# Substitutions in a minibinder against a DUF2521 protein

The target was a DUF2521 domain-containing protein from Bacillaceae.

Target sequence: MNNVVDFQAYQQRNWDQFRERAVHWLDPAEYQTYYQEMVSWVLARANWYERYLVEEALFETLLDGFCMGLEASRRYKDAEKGEKREQAAAVFKQHYLKLADESVRRYSGKYHLFHILDEWTYLSIQIVLDDCICRWFEKGFREGMLRKKRKQW

Starting binder: RRRRLKREIEKLIEDLIRRLAIEFEIFLAQFFEPLRELLRELDDVANDDDDDGGDDDRAEEIIKELEQLINFYFYALKYFERKAERILDAR

This is the structural model for those sequences.
Amino acid sequence: MNNVVDFQAYQQRNWDQFRERAVHWLDPAEYQTYYQEMVSWVLARANWYERYLVEEALFETLLDGFCMGLEASRRYKDAEKGEKREQAAAVFKQHYLKLADESVRRYSGKYHLFHILDEWTYLSIQIVLDDCICRWFEKGFREGMLRKKRKQW
Amino acid sequence: RRRRLKREIEKLIEDLIRRLAIEFEIFLAQFFEPLRELLRELDDVANDDDDDGGDDDRAEEIIKELEQLINFYFYALKYFERKAERILDAR
């Protein structure tokens, strides 16, 4: 692995494998609660196809957030007392905002949300995705800290 | 040369803020319509002299919907604040 292309392919493969492992650590009840509170009323007028594509984009986005949080728990753990949620929020704001914005744009584009949704629904879903990736980052950060304590991370 | 670049940057920032303001205006226009409708419906239920139990259930449902809508408004404000900060931090 001695050139940039080979290194990037290696990193992407590792990220995909990491996501596949991490999906088993998600709590489906937390997702269902979030969906009911933040998403379902925004999609009340959406047809089944629009709803399907938004749900796919939402899941991919939250999984990226969760995985970034897990990674951050290994990377930014020094000098930290008391495993505070404020620590996760600060790490996200300081180190992951650009990556989070890129992830939201990527999955919005992948599922064609700008083209299929009306203007208000699209804007509302962008608000949801922006909030969602931050929340799952914090959940992933916490999960990584807990598993590290049990020597499982 | 530097003056031309500085003016181009200032114009870009102004255009981005204007576009964000338009997005916010669209959100507000579409947000206030369901808000007004829920408040009107709640007023209708509160002023109904029939005094049947169905009115209490409907009022409770409307209040829950109002809470969801207001909560979403709060998150929308955070979203617009964050985007404005990102634009202005571009110097």
């Amino acid at each position: 692995m001695n050139n940039v292309v080979d290194f990037q392919a290696y990193q992407q493969r590792n990220w995909d494998q990491f996501r596949e492992r991490a999906v088993h650590w998600l709590d489906p009840a937390e997702y269902q609660t979030y969906y009911q509170e933040m998403v379902s009323w925004v999609l009340a007028r959406a047809n089944w196809y629009e709803r399907y594509l938004v749900e796919e984009a939402l899941f991919e986005t939250l999984l990226d957030g969760f995985c970034m949080g897990l990674e951050a728990s290994r990377r930014y753990k020094d000098a930290e007392k008391g495993e505070k949620r404020e620590q996760a929020a600060a790490v996200f704001k300081q180190h992951y905002l650009k990556l989070a914005d890129e992830s939201v744009r990527r999955y919005s584009g992948k599922y064609h949300l700008f083209h299929i949704l009306d203007e208000w629904t699209y804007l509302s879903i962008q608000i949801v995705l922006d909030d969602c990736i931050c929340r799952w980052f914090e959940k992933g950060f916490r999960e990584g800290m807990l598993r590290k304590k049990r020597k499982q991370w | 040369r530097r003056r031309r670049l500085k003016r181009e940057i200032e114009k870009l920032i102004e255009d981005l803020i204007r576009r964000l303001a338009i997005e916010f205006e669209i959100f507000l226009a579409q947000f206030f319509e369901p808000l007004r409708e829920l408040l009107r419906e709640l007023d209708d239920v509160a002023n109904d002299d029939d005094d049947d139990g169905g009115d209490d259930d409907r009022a409770e449902e409307i209040i829950k919907e109002l809470e969801q809508l207001i909560n979403f408004y709060f998150y929308a404000l955070k979203y617009f604040e964050r985007k404005a900060e990102r634009i202005l931090d571009a110097r």

All structures and outcomes here were computed, not measured, with each effect judged at the predicted interface.

## Round 1: F27L/R86E

According to the prediction, F27L/R86E made the binder no better or worse at holding the target. In the parent, here the starting design, F27 on helix 1 lay against target I127, and R86 on helix 2 formed a salt bridge with target D101. The variant could not be placed reliably, so tolerance of the smaller leucine and reversed charge went unexplained. The parent was kept.

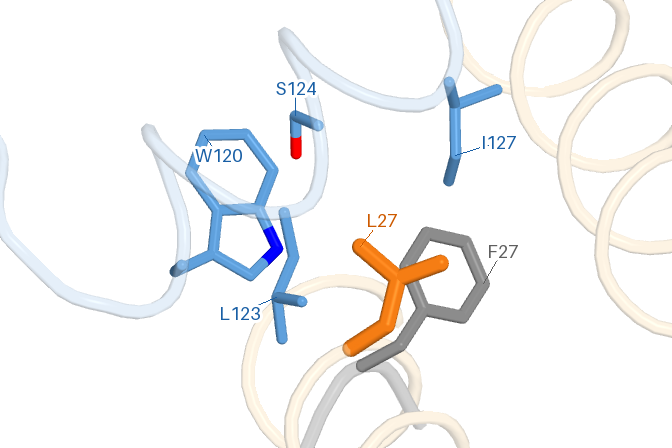
F27L near target W120, L123, S124 and I127, with the old side chain gray, the new one orange and target residues blue. In every panel, a dashed line is a polar contact in that particular model; the text goes by what most predictions agree on, which may be fewer bonds.

## Round 2: F27Y/K83Q

The binder was modified through F27Y/K83Q, and its predicted affinity rose. Y27 kept the contact with target I127, added W120 and L123, and hydrogen-bonded to S124, although binder I26 lost target E119. Position 83 made no lasting contact in either form, so the likelier cause was tyrosine, whose ring and hydroxyl suited a hydrophobic patch containing a serine. Both substitutions were carried forward.

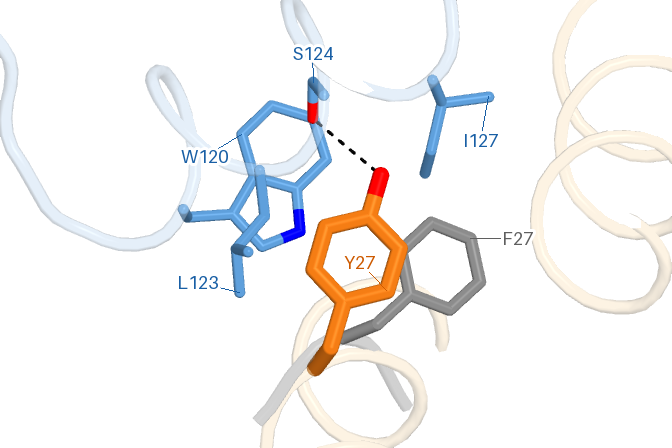
F27Y with target W120, L123, S124 and I127.

## Round 3: F31V/Y75W

Introducing F31V/Y75W lowered predicted binding. The parent's F31 had rested against target W41 and W120, while Y75 touched target M38 and D131 and hydrogen-bonded to R135. The variant's placement was uncertain. Valine may have been too short to reach the target's tryptophans, or W75 too bulky for its site. Neither was retained.

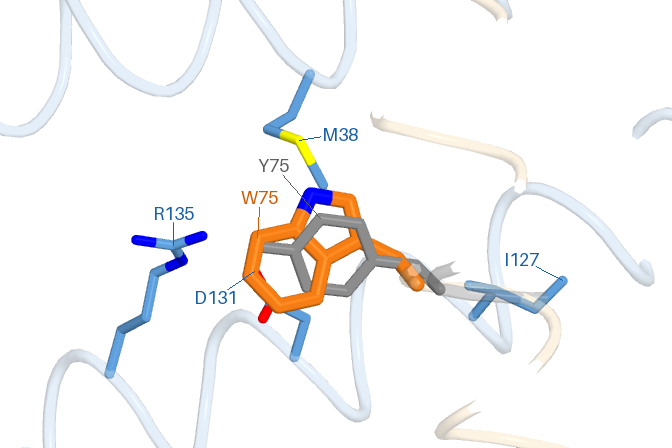
Y75W with target M38, I127, D131 and R135.

## Round 4: E23T/Q30K

With E23T/Q30K in place, the modelled binder engaged the target about as well as the parent did. Position 23 only grazed target L123 before and after. K30 lay against target W120 as Q30 had, suggesting that either long side chain could cover the ring. The parent stood.

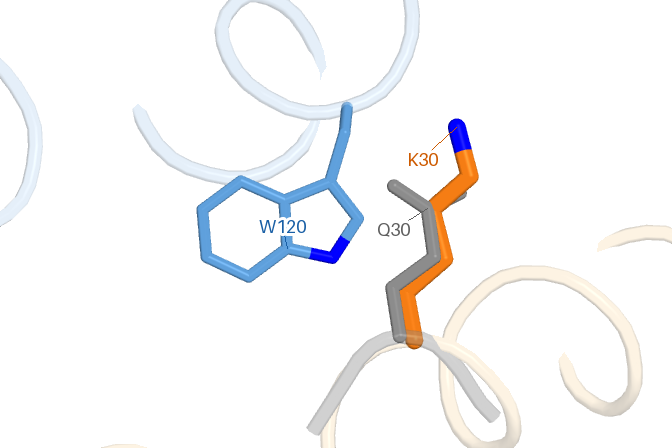
Q30K beside target W120.

## Round 5: Q68M/F72H/R82K

Q68M/F72H/R82K, all on helix 2, strongly disfavored predicted binding. In the parent, F72 nestled among target M38, W41, V42, S124, I127 and V128. Q68 brushed target Q36 and E37, and R82 touched target L97 and paired with D130. No dependable binding geometry emerged. Putting polar histidine in a largely hydrophobic pocket was a plausible cause, though not an isolated one. The variant was dropped.

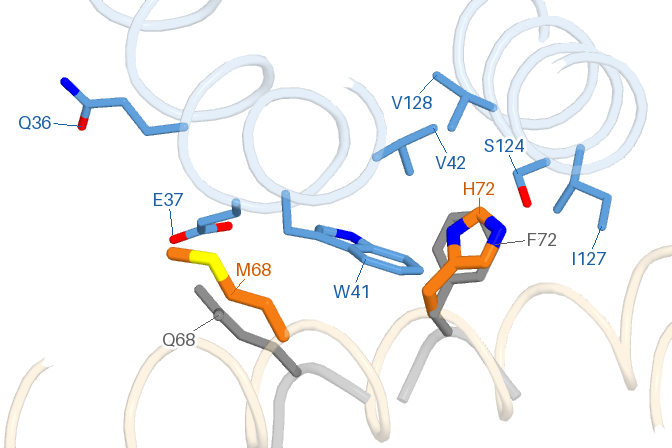
F72H and Q68M with target Q36, E37, W41, V42, S124, I127 and V128.

## Round 6: L12I/Y75H

With L12I/Y75H, the binder was predicted to bind more avidly. H75 stayed against target M38 and exchanged tyrosine's hydrogen bond to target R135 for one to D131. The compact, polar ring may have fitted better beside that carboxylate. Position 12 stayed out of the interface, though an indirect effect remained possible. This became the parent.

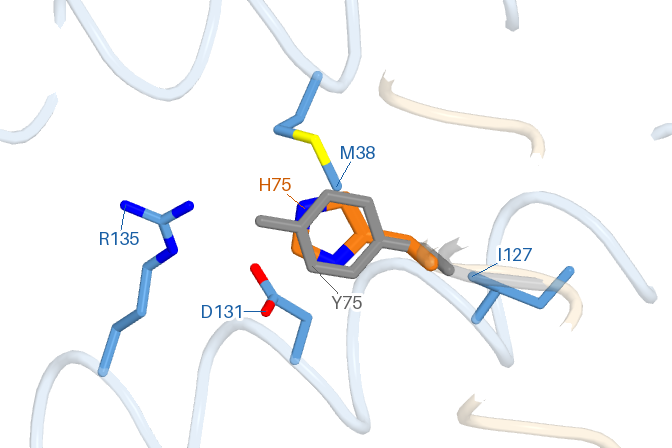
Y75H with target M38, I127, D131 and R135.

## Round 7: R7E/P34V/Q68K

According to the prediction, R7E/P34V/Q68K made the binder better at holding the target. K68 preserved glutamine's hydrogen bond to the backbone of target Q36 and added contact with E37, whose negative charge may have suited lysine. Positions 7 and 34 had no persistent target contact before or after, but removing proline could have steadied helix 1. All three were carried forward.

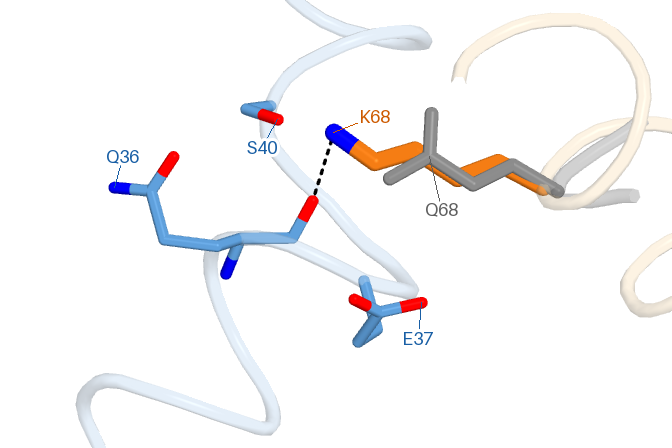
Q68K with target Q36, E37 and S40.

## Round 8: N71S/R82Q

After modification through N71S/R82Q, computed affinity held about steady. R82 had touched target L97 and formed salt bridges with D101 and D130, whereas Q82 only skimmed D130. S71 lost asparagine's faint contact with target M38, and binder R86 no longer rested on target D101. The contacts did not explain why these losses cost so little, but the R82 salt bridges appeared dispensable here. The parent remained.

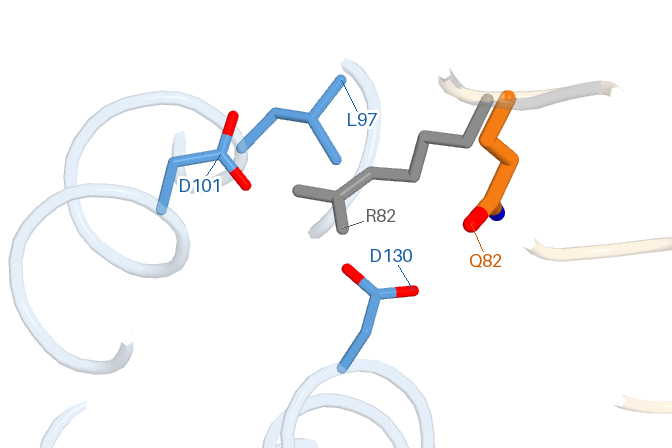
R82Q with target L97, D101 and D130.

## Round 9: K68N/F72Y/Y79R

Introducing K68N/F72Y/Y79R sharply lowered predicted binding. The parent's K68 had met target Q36 and E37, F72 had filled the pocket, and Y79 had covered target Q126, I127 and D130. The variant's position on the target was unresolved. A buried hydroxyl at 72, a charge replacing the ring at 79, or a shorter reach at 68 could each have hurt. None was kept.

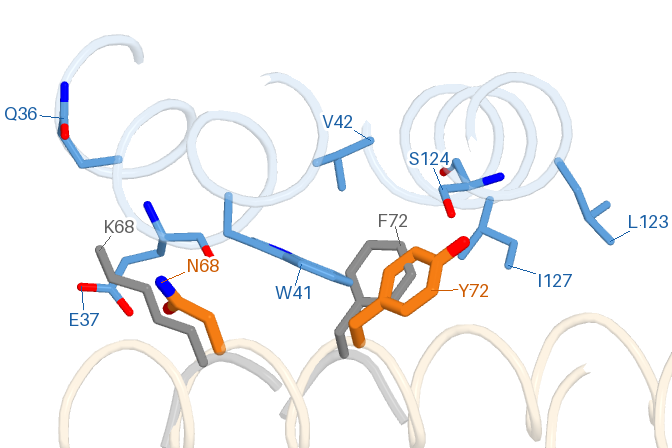
F72Y and K68N, laid onto the earlier design's pose, with target Q36, E37, W41, V42, L123, S124 and I127.

## Round 10: Y27W/E67R

With Y27W/E67R in place, the target was engaged better than by the parent in the prediction. W27 retained contact with target W120, L123 and I127 and a hydrogen bond to S124, and gained a backbone hydrogen bond to W120. Binder F80 also settled against target L123, while R86 eased off target D101. Position 67 made no regular contact either way, pointing tentatively to the indole, with its broad face and NH donor. Both were adopted.

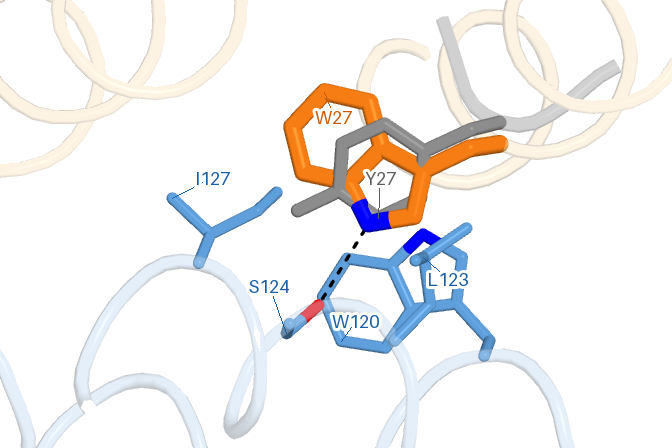
Y27W with target W120, L123, S124 and I127.

## Round 11: Q30K/Y79F/D89A

Q30K/Y79F/D89A had an essentially neutral influence on predicted binding. K30 again covered target W120. F79 matched tyrosine's contacts with target L123, Q126, I127 and D130, suggesting that the hydroxyl added little. Position 89 stayed clear of the target, and binder E23 sat near the like-charged target E119. The parent was unchanged.

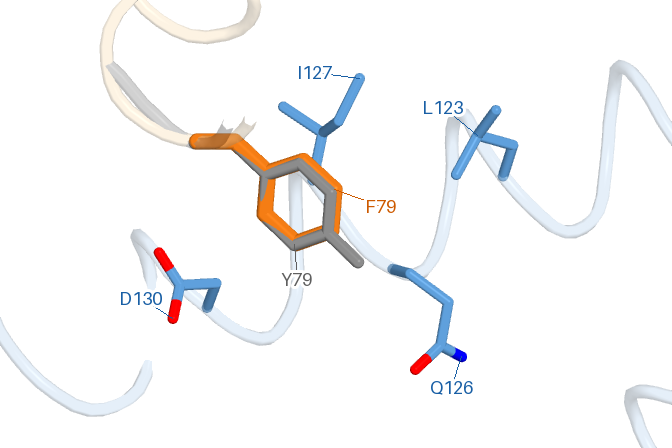
Y79F with target L123, Q126, I127 and D130.

## Round 12: W27Y/L69A/Y79F

With W27Y/L69A/Y79F, the binder was expected to bind less avidly. Y27 lacked the backbone hydrogen bond to target W120, and A69 still touched target W41 with a smaller side chain. F79 kept target I127 and D130 but lost L123 and Q126, while binder R82 lost its bridge to target D101. Since Y79F had been tolerated in round 11, positions 27 and 69 seemed likelier causes. The variant was set aside.

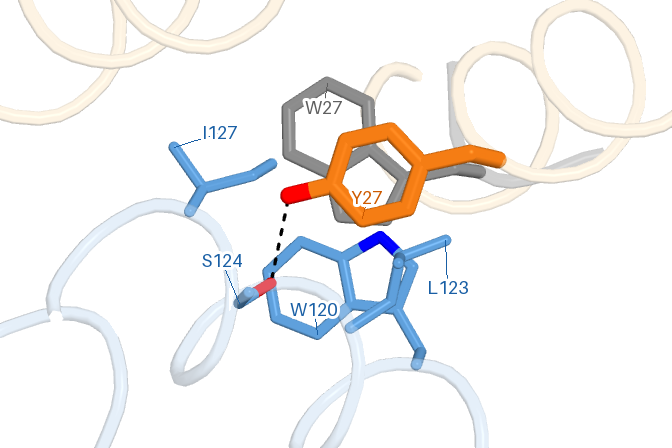
W27Y with target W120, L123, S124 and I127.

## Round 13: W27M/R82N

According to the prediction, W27M/R82N made the binder far worse at holding the target. The complex was too uncertain to assign contacts. Methionine lacked the ring and donor that W27 had offered the patch around target S124, and asparagine could not reproduce R82's salt bridges to target D101 and D130. Those bridges had been expendable in round 8, so suspicion fell mainly on W27M. The parent was kept.

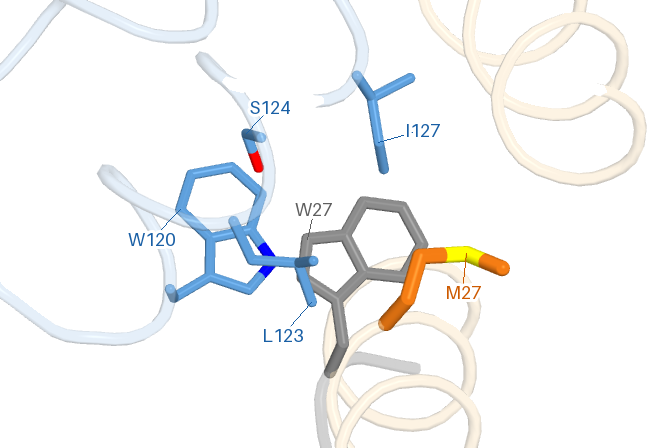
W27M with target W120, L123, S124 and I127.

## Round 14: W27Y/F31Q/A76V

The binder was altered through W27Y/F31Q/A76V, and its predicted affinity fell steeply. Y27 again lacked the backbone hydrogen bond to target W120. Q31 touched and hydrogen-bonded to that tryptophan but lost target W41. V76 pressed against target I127, which alanine had only grazed, and binder V34 reached target W120. Meanwhile binder K68, F72 and F80 lost target E37, V42 and L123, respectively. Losing the ring at 31 or crowding at 76 may have unseated helix 2. Nothing was carried forward.

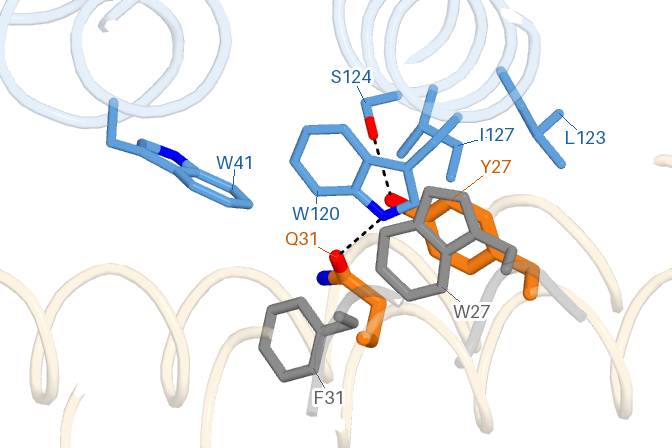
W27Y and F31Q with target W41, W120, L123, S124 and I127.

## Round 15: E23T/F72N

Introducing E23T/F72N greatly reduced predicted binding. T23 touched target L123 as glutamate had, but N72 retained only target W41 from the whole pocket. Binder F31 also lost target W41, and binder Y79 and F80 lost target L123. E23T had been tolerated in round 4, implicating the small, polar asparagine. The parent stood.

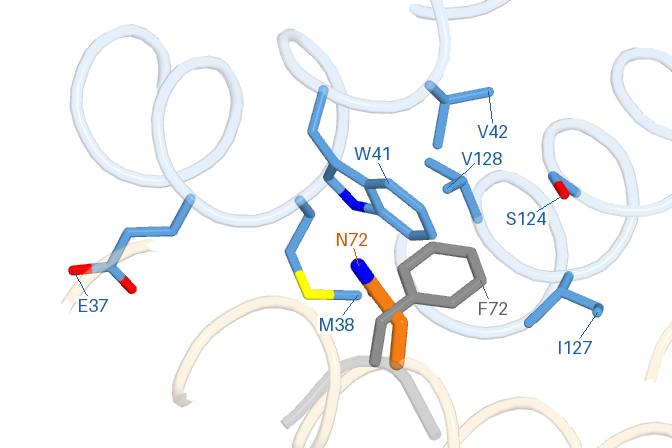
F72N with target E37, M38, W41, V42, S124, I127 and V128.

## Round 16: I17L/F72N

With I17L/F72N in place, the modelled binder engaged the target far worse than the parent did. Position 17 lay outside the interface in both forms. N72 again touched only target W41, which binder F31 again lost, and R86's renewed contact with target D101 did not compensate. The same outcome with a different partner substitution strengthened the case against F72N. Neither was kept.

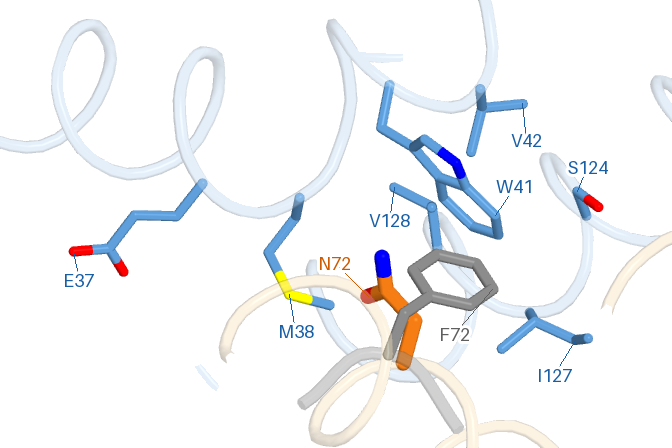
F72N among target E37, M38, W41, V42, S124, I127 and V128.

## The best design

The round 10 design, R7E/L12I/F27W/P34V/E67R/Q68K/Y75H/K83Q relative to the start, was best overall. It was predicted to bind far better than the starting binder, with a confidently modelled interface.

Final binder: RRRRLKEEIEKIIEDLIRRLAIEFEIWLAQFFEVLRELLRELDDVANDDDDDGGDDDRAEEIIKELRKLINFYFHALKYFERQAERILDAR

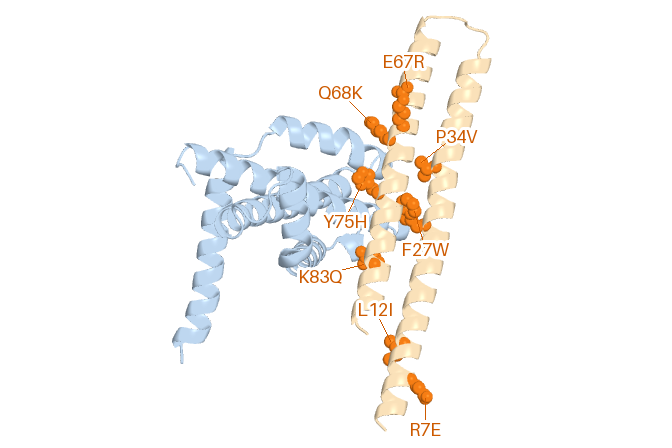
The whole final complex, with the target pale blue, the binder pale orange and side chains that differ from the start as orange spheres.

## What this target wants

The predictions favored an aromatic core. Binder F72 filled the pocket of target M38, W41, V42, S124, I127 and V128. W27 covered target W120, L123 and I127 while hydrogen-bonding to S124, and F31 spanned target W41 and W120. Around these, the favored designs had leucine at 69 against target W41 and a ring at 79, tyrosine or phenylalanine, over target I127.

On the polar side, the predictions favored binder H75 by target D131 and K68 by target E37. Positions 23 and 30 tolerated change, as did 82 in one variant despite its salt bridges. Because substitutions always came in groups, individual preferences remained inferences.

The clearest thing to avoid was added polarity at 72, since variants with histidine, tyrosine or asparagine there were all predicted to bind far worse. Variants that replaced W27 once it was present, or removed the ring at 31, were also disfavored.